Mutating a minibinder against a bacterial acyltransferase

Target, an acyltransferase from a Verrucomicrobiaceae bacterium: MIGRLAIHLYRFQIRLRNRIFSSAVRGAFLRFGKGSTIQLPASLWGEARVAIGTKVHIGPDSWIQYLGGEQGDAPVIEIGDGCSLSGGVVITAVSKVTLGQNVLIGRNVHISDHSHEFSDPDVPVMKQGLGNIRPVSIGDGAWIGQGVVICPGAVIGKNAVIGANSVVKGTIPDHSVAVGAPARIVRGPQG

Starting binder, 64 residues: MISEKEAYKIFKEKGVSDETIELFFVLARAEYKAFKEKIGLTYEEFLEIKVKDALEIVEEELKQ

Backbone model:
């Protein structure tokens, strides 16, 4: 059927384009492991402080940005082996955002380790700078539902499940399920 | 060494879309311009290396 052939050809061209792009830019990253791809379009800033493991798949429309200066050689954004980011994902960092191995990130998830300062009522917020800088970590095997917002200081445990459209501010234990804004544990760890 | 015209023909024979070929050349030209002194090759010598790398990807995808 002509329609099925057209879809197969389209998929082939998309995969090829993404792989050629990923191959061309991998040297700009602190680490970019074998088998990993960034699907276009993508917004990439501060990539020299971004470490991407092996077999990582980053869907289209994602925004990955380190916001600090050019000095330093330690990763600020780390994405472990086997992670899958479904697309539209935002990871912005000034200090540390870490995803473990085999983390599944749903579409349009937002992850940030900082906020804007806003305590001075006489100054526009955009001119007050950055604050509330607290590392974010997401443990191995976690599943982050689509549309989730992960706030500065969030610690999400191994194999934790975060329900769609939740807001995570604190610690979610290993093997637990949390939902809501703010997220609350609805099923606790199994050991 | 290889010219862009020769590389284009090779990619077309393998079924690569014009959009992907254009992206490949844009990226190759940008890399060469940024690192020409460190590379120490002519553009066409550099391009041959990039084309060989890209063709490996093309062949892997054709096998799927």
């Amino acid at each position: 059927m002509i329609g099925r052939l057209a879809i197969h050809l389209y998929r082939f061209q998309i995969r090829l384009r993404n792989r050629i792009f990923s191959s061309a830019v991998r040297g700009a990253f602190l680490r970019f492991g074998k088998g990993s791809t960034i699907q276009l379009p993508a917004s990439l800033w501060g990539e020299a402080r971004v470490a991407i493991g092996t077999k990582v798949h980053i869907g289209p429309d994602s925004w990955i940005q380190y916001l600090g200066g050019e000095q330093g050689d330690a990763p600020v954004i780390e994405i472990g082996d086997g992670c899958s980011l479904s697309g539209g994902v935002v990871i912005t960092a000034v200090s540390k955002v870490t995803l473990g191995q085999n983390v599944l990130i749903g579409r349009n998830v937002h992850i940030s380790d900082h906020s804007h300062e806003f305590s001075d009522p006489d100054v526009p917020v955009m001119k007050q700078g950055l604050g509330n800088i607290r590392p974010v970590s997401i443990g191995d095997g976690a599943w982050i539902g689509q549309g989730v917002v992960i706030c500065p200081g969030a610690v999400i445990g191994k194999n934790a499940v975060i329900g769609a459209n939740s807001v995570v501010k604190g610690t979610i234990p290993d093997h637990s399920v949390a939902v809501g804004a703010p997220a609350r544990i609805v099923r606790g760890p199994q050991g | 060494m290889i010219s862009e015209k020769e590389a284009y023909k090779i990619f077309k024979e393998k079924g690569v879309s014009d959009e992907t070929i254009e992206l490949f050349f844009v990226l190759a030209r940008a890399e060469y311009k940024a690192f020409k002194e460190k590379i120490g090759l002519t553009y066409e010598e550099f391009l041959e290396i990039k084309v060989k790398d890209a063709l490996e990807i093309v062949e892997e995808e054709l096998k799927q």

The site is a largely helical stretch of the target, where hydrophobic Phe12, Leu16, Ile20, Phe21 and Ala24 lie among polar Gln13 and positively charged Arg15, Arg17 and Arg19. The binder meets it with helices 2 and 3 and the loop preceding helix 2. Nothing here has been made or tested; structures and outcomes alike are computed.

Mutations are always in the binder. Each mutant is built from and compared with the best design so far, called the reference.

1. Q: Relative to the reference, is Val16→Ala + Leu23→Asp + Glu60→Arg + Glu61→Arg predicted to bind more tightly or loosely? A: Far more loosely, with no reliable placement. In the reference, Val16 touches target Leu16, Leu23 touches target Arg17, and the helix 3 glutamates form salt bridges with target Arg19, Glu61 also with Arg15. Arginines probably turn that attraction into repulsion, though the other mutations may contribute.

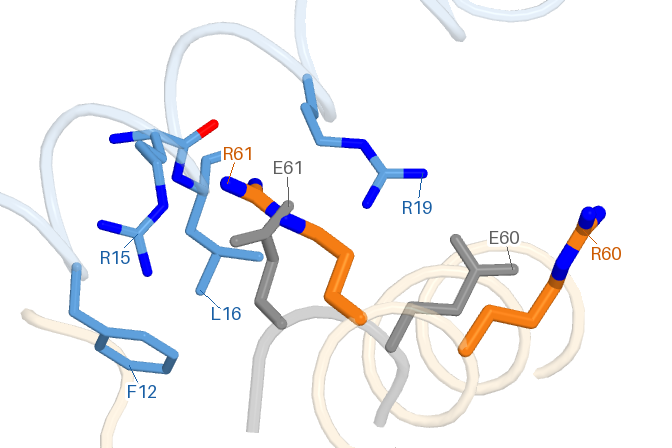
Glu61→Arg and Glu60→Arg overlaid on the reference pose, with old side chains gray, new ones orange, and target Phe12, Arg15, Leu16 and Arg19 blue. Here and below, any dashes link polar atoms that lie close in one sampled model; a bond that most other predictions lack is treated as absent in the text.

2. Q: In the model, does Val16→Tyr + Thr20→Tyr + Leu23→Lys + Glu60→Asp tighten or loosen the complex? A: It loosens it greatly, leaving the new contacts uncertain. Thr20 and Leu23 on helix 2 originally rest against target Arg17. Lysine would bring a like charge there, the tyrosines may crowd the interface, and the shorter aspartate may struggle to reach target Arg19.

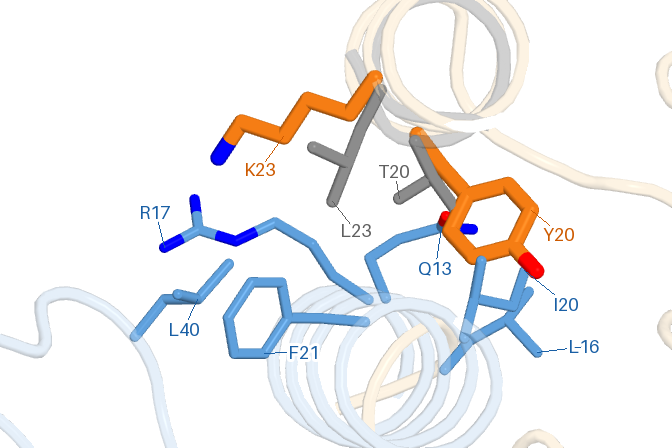
Leu23→Lys and Thr20→Tyr overlaid on the reference pose, with target Gln13, Arg17 and Phe21.

3. Q: Is Leu23→Phe expected to favour or disfavour binding? A: It favours binding, and the mutant becomes the reference. Leucine packs only against target Arg17, whereas phenylalanine also reaches Phe21 and the loop residue Leu40. Binder Thr20 gains a hydrogen bond to target Gln13, while binder Leu27 loses contact with target Phe21. The larger, flat ring seems to cover this hydrophobic patch more fully.

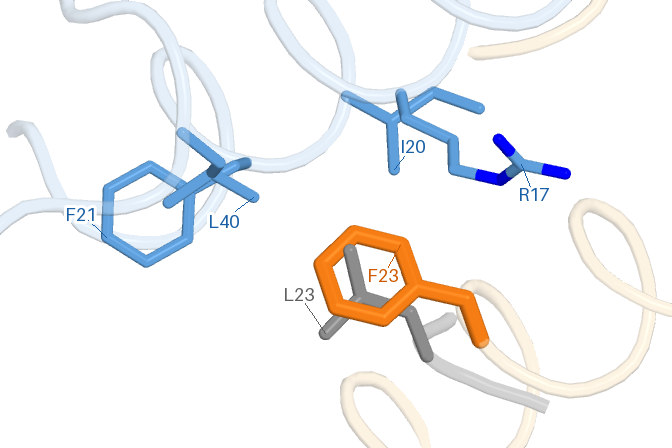
Leu23→Phe with target Arg17, Ile20, Phe21 and Leu40.

4. Q: Does Ser17→Phe show enhanced predicted affinity over the reference? A: No, comparable, so serine stays. This loop position keeps its backbone hydrogen bond and packing with target Gln13, but trades the side-chain hydrogen bond for contact with target Leu9. The gain and loss may cancel, or both may be minor.

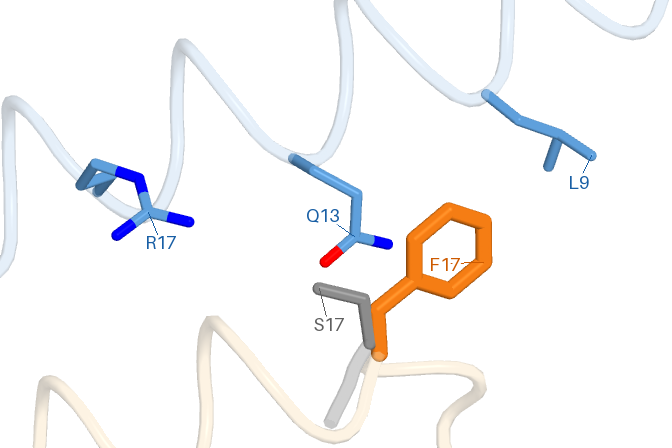
Ser17→Phe with target Leu9, Gln13 and Arg17.

5. Q: Does Ser3→Thr + Ser17→Phe + Phe23→Leu + Val58→Ile tend to improve or spoil modelled binding? A: It spoils it. Leu23 gives up target Phe21 and Leu40, and binder positions 17 and 20 each lose a hydrogen bond to target Gln13. Ile58 touches target Leu16 as valine does, and position 3 makes no lasting contact. Since Ser17→Phe alone is neutral, losing the ring at 23 is the likeliest cause.

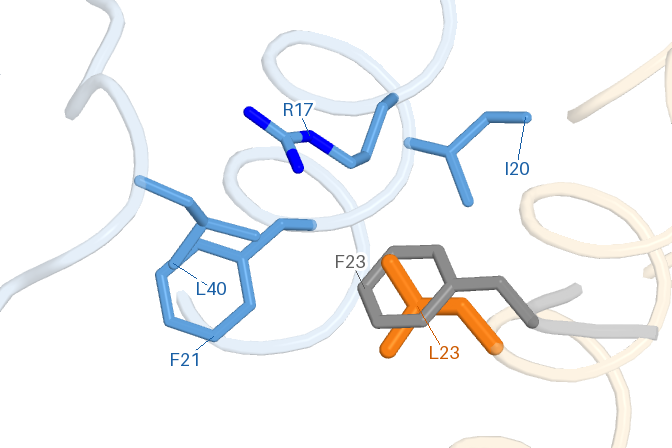
Phe23→Leu with target Arg17, Ile20, Phe21 and Leu40.

6. Q: Is Ile57→Gln + Val58→Met + Glu60→Asp predicted to give a tighter or a looser binder? A: Much looser, without a dependable bound arrangement. On the reference's helix 3, Ile57 lies along target Arg19, Glu60 pairs with that arginine's charge, and Val58 meets target Leu16. A polar residue at 57 and a shorter acid could both loosen the hold on Arg19, but no mutation is isolated.

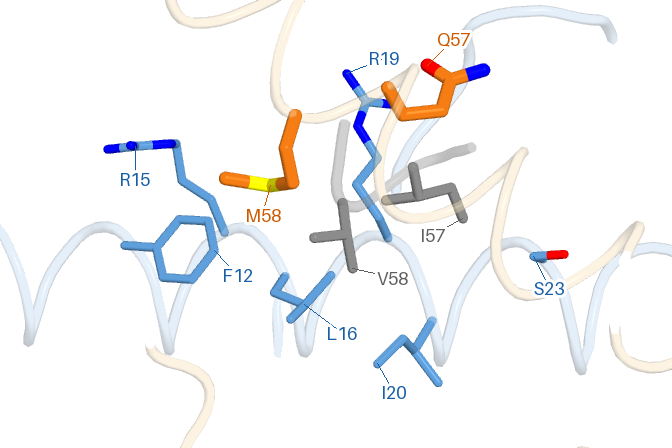
Ile57→Gln and Val58→Met with target Leu16, Arg19 and Ile20.

7. Q: Does Phe23→His + Glu60→Asp + Glu61→Ile + Leu62→His tighten or loosen the computed complex? A: It loosens it severely, and no convincing docking emerges. Besides bridging to target Arg15 and Arg19, the original Glu61 packs against target Phe12 and Leu16, and Leu62 also touches Phe12. Isoleucine cannot form salt bridges, and the more polar histidines probably suit the hydrophobic contacts at 23 and 62 poorly.

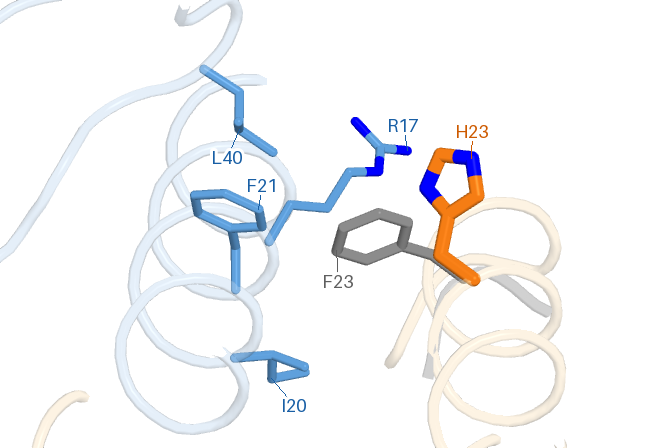
Phe23→His overlaid on the reference pose, with target Arg17, Phe21 and Leu40.

8. Q: In the prediction, does Ser17→Leu + Glu19→Lys + Phe23→Leu + Ile57→Leu favour or disfavour binding? A: It strongly disfavours it, and the binder's position is unresolved. Gone are the hydroxyl that bonds to target Gln13 and the ring that reaches target Phe21 and Leu40, while the side chain against target Arg19 changes shape. Binder Glu19 has no stable contact, but lysine there may be unwelcome near an arginine-rich surface.

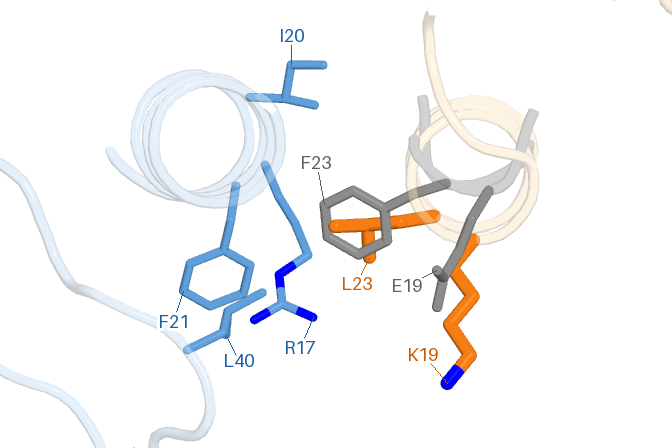
Phe23→Leu and Glu19→Lys with target Arg17, Phe21 and Leu40.

9. Q: Does Glu19→Arg + Phe23→His + Glu60→Lys + Gln64→Met enhance computed affinity? A: No, it is greatly diminished, with no trustworthy picture of the complex. Gln64 only grazes target Arg15, so the likelier costs are losing Phe23 and the salt bridge from Glu60 to target Arg19. Replacing acids with bases may also repel the target's arginines.

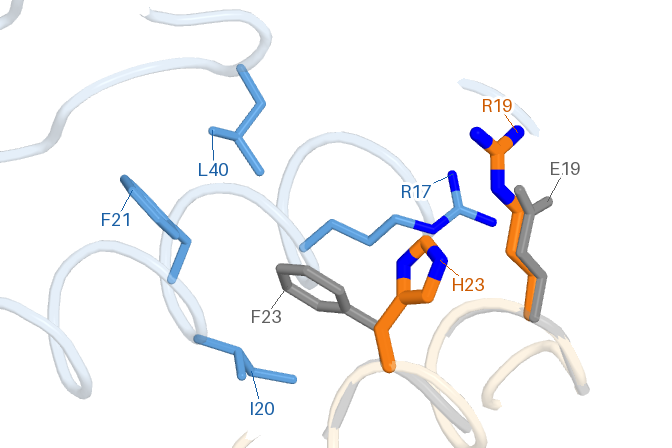
Phe23→His and Glu19→Arg overlaid on the reference pose, with target Arg17, Phe21 and Leu40.

10. Q: Is Gly15→Met + Ser17→Gln + Glu61→Tyr expected to improve or spoil binding? A: It spoils it badly, and the binder cannot be placed with confidence. In the reference, Gly15 and Ser17 hydrogen-bond to target Gln13, and larger residues might disturb their loop. Tyrosine at 61 also puts a bulky, neutral ring where glutamate pairs with target Arg15 and Arg19.

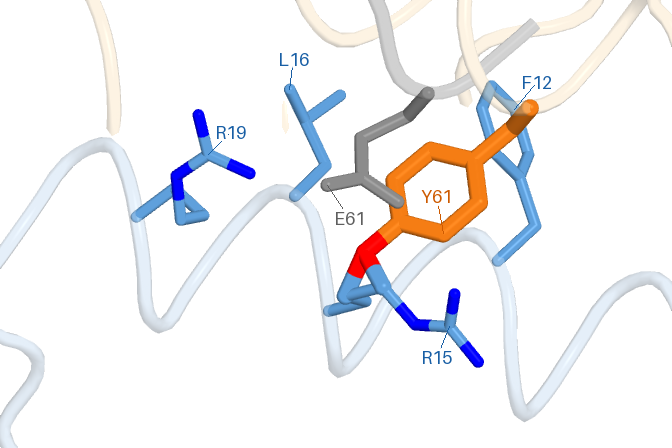
Glu61→Tyr with target Phe12, Arg15, Leu16 and Arg19.

11. Q: Is the Ser17→Asn + Glu19→Gln + Phe24→Trp mutant modelled as a tighter or a looser binder? A: Looser. Yet Trp24 packs against target Ile20, which phenylalanine only brushes, Gln19 skims target Arg17, and binder Glu61 adds a backbone hydrogen bond with target Arg15. Asn17 loses the side-chain bond to target Gln13, but mutant 4 tolerates that loss. The contacts do not readily explain this result.

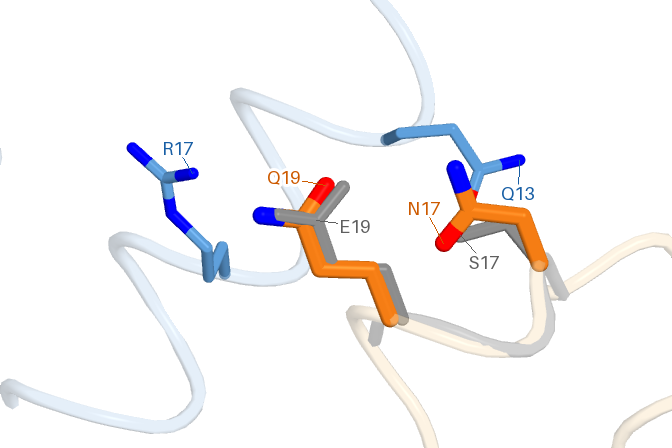
Ser17→Asn and Glu19→Gln with target Gln13 and Arg17.

12. Q: In the model, does Glu19→Met + Thr20→Ile + Glu61→Met tighten or loosen the complex? A: It loosens it greatly. Met61 keeps glutamate's packing partners but lacks its salt bridges to target Arg15 and Arg19. Ile20 touches target Gln13, Leu16 and Arg17 but forfeits threonine's hydrogen bond to Gln13, and position 19 stays out of contact. Packing apparently cannot replace these polar interactions, although their separate shares are unknown.

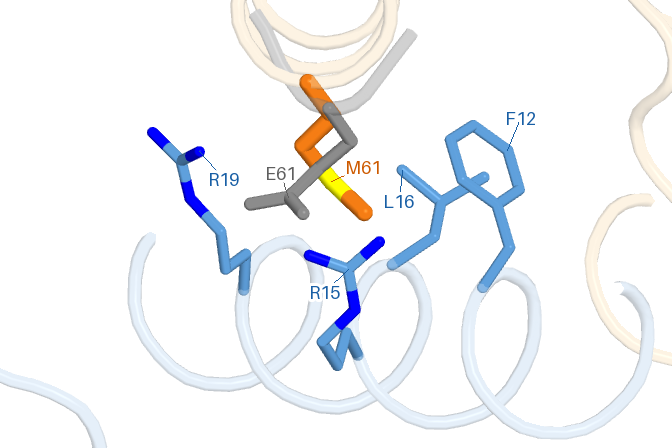
Glu61→Met with target Phe12, Arg15, Leu16 and Arg19.

13. Q: Does Gly15→Asp + Ile39→Thr + Gln64→Arg favour or disfavour predicted binding? A: It favours it, and all three mutations carry forward. Asp15 retains the backbone hydrogen bond to target Gln13, Thr39 is off the interface, and Arg64 actually brings a like charge near target Arg15. Elsewhere, binder Thr20 gains packing with target Leu16, and binder Leu27 with target Ile20. Helix 2 may seat better, but the mutated residues' own contacts do not explain why.

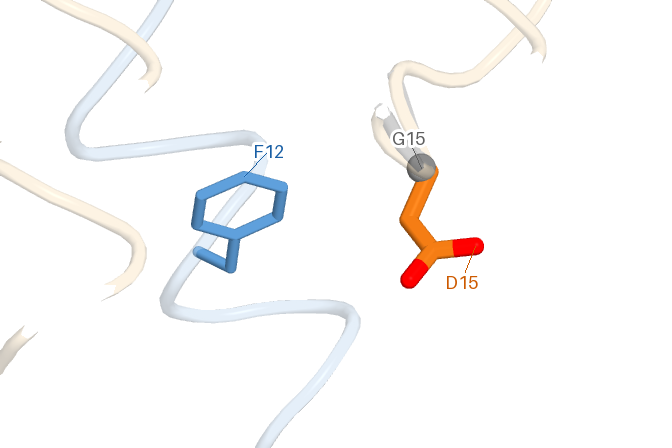
Gly15→Asp with target Phe12.

14. Q: Does Phe23→Leu show enhanced predicted affinity over the new reference? A: No, it is sharply diminished. Leucine keeps target Arg17 but loses Phe21 and Leu40. Binder Thr20 also loses hydrogen bonds to target Gln13 and Arg17, and binder Leu27 parts from target Ile20. This single mutation suggests that the ring both covers its own patch and steadies its helix 2 neighbours.

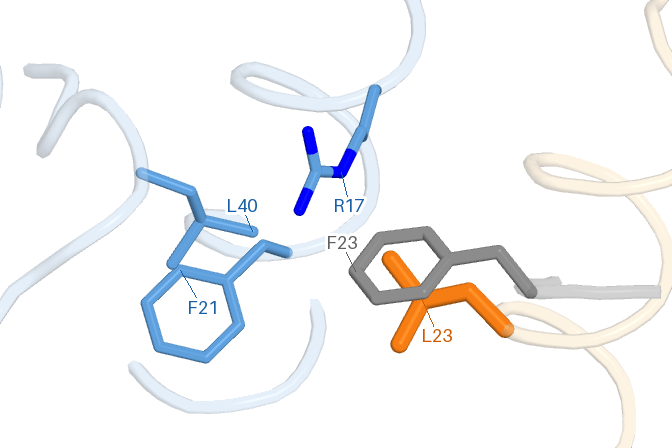
Phe23→Leu with target Arg17, Phe21 and Leu40.

15. Q: Does Val26→Arg + Glu31→Leu + Phe35→Lys + Asp53→Glu tend to improve or spoil computed binding? A: It improves it, and this mutant becomes the reference. Leu31 on helix 2 settles against target Ala24, which glutamate hardly reaches. Glu53 lightly touches target Ser23, while positions 26 and 35 make no lasting contact. Target Ile20 gains binder Ile57 as a partner and loses binder Phe24. The nonpolar match at 31 is a plausible contributor, though untested alone.

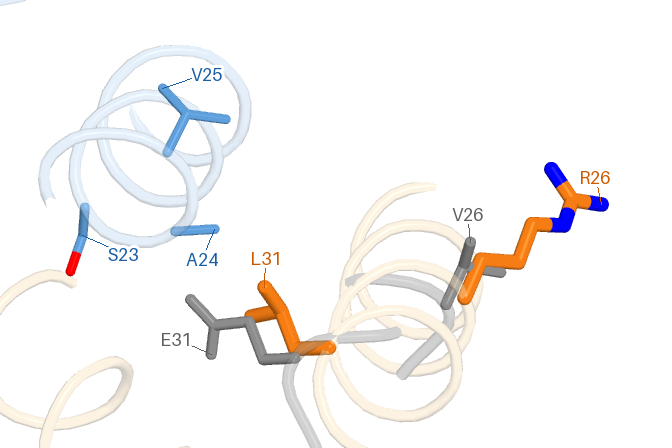
Glu31→Leu and Val26→Arg with target Ser23, Ala24 and Val25.

16. Q: Is Thr42→Asn predicted to bind more tightly or loosely? A: Neither; it roughly matches the reference, and threonine stays. Neither side chain at this loop position engages the target, which probably explains why swapping small polar residues matters little.

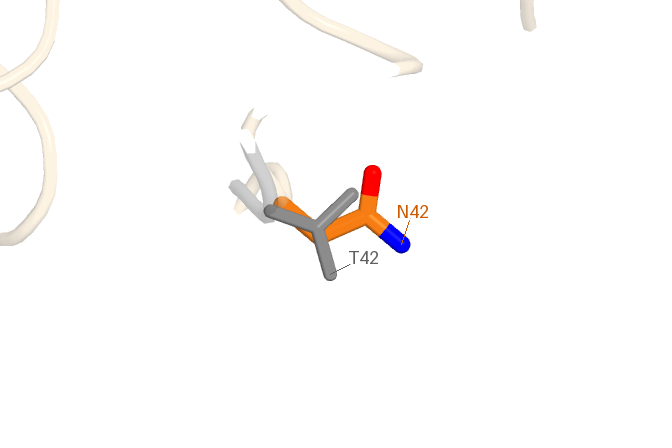
Thr42→Asn, with no target residue close enough to draw.

17. Q: Does Glu22→Gln + Thr42→Asn + Lys63→Gln tighten or loosen the modelled complex? A: Neither; it is essentially unchanged, and the reference stands. These positions, in helix 2, a loop and helix 3 respectively, lack persistent target contacts before and after, so there seems little to gain or lose.

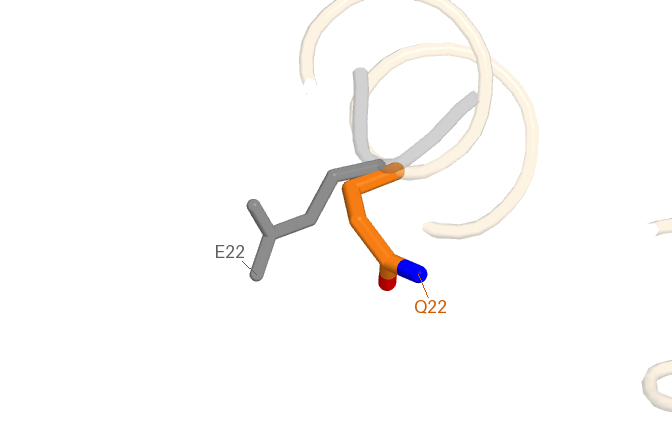
Glu22→Gln, with no target residue close enough to draw.

The best design is mutant 15, which carries Gly15→Asp + Leu23→Phe + Val26→Arg + Glu31→Leu + Phe35→Lys + Ile39→Thr + Asp53→Glu + Gln64→Arg. It is predicted to bind far better than the start, with a confidently modelled interface.

Final binder: MISEKEAYKIFKEKDVSDETIEFFFRLARALYKAKKEKTGLTYEEFLEIKVKEALEIVEEELKR

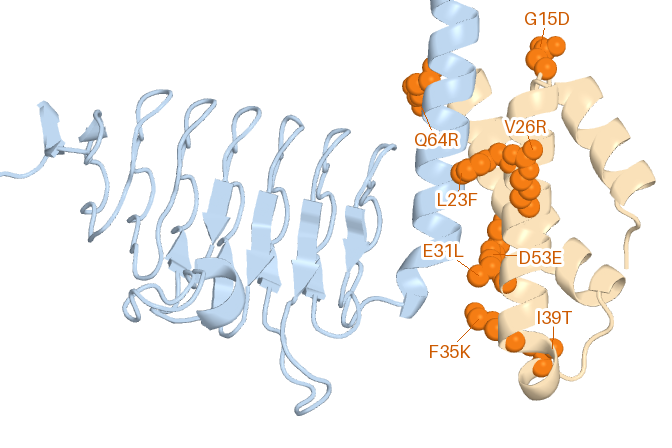
The final complex, with the target pale blue, the binder pale orange, and side chains that differ from the start as orange spheres.

Against this target, the predictions most clearly favour phenylalanine at binder position 23, spanning target Arg17, Phe21 and Leu40. Along the same helix, they favour a threonine at 20 that both packs and hydrogen-bonds to target Gln13, and leucines at 27 and 31 against target Ile20 and Ala24. The preceding loop holds target Gln13 through backbone bonds at 15 and 17, with either serine or phenylalanine tolerated at 17.

On helix 3, they favour glutamates at 60 and 61, both facing target Arg19 and the latter also Arg15, with hydrophobic residues at 57, 58 and 62 covering target Ile20, Leu16 and Phe12. That evidence comes only from combined mutations. The predictions argue against leucine or polar residues at 23, against shortening the acid at 60, and against removing or reversing either glutamate's charge.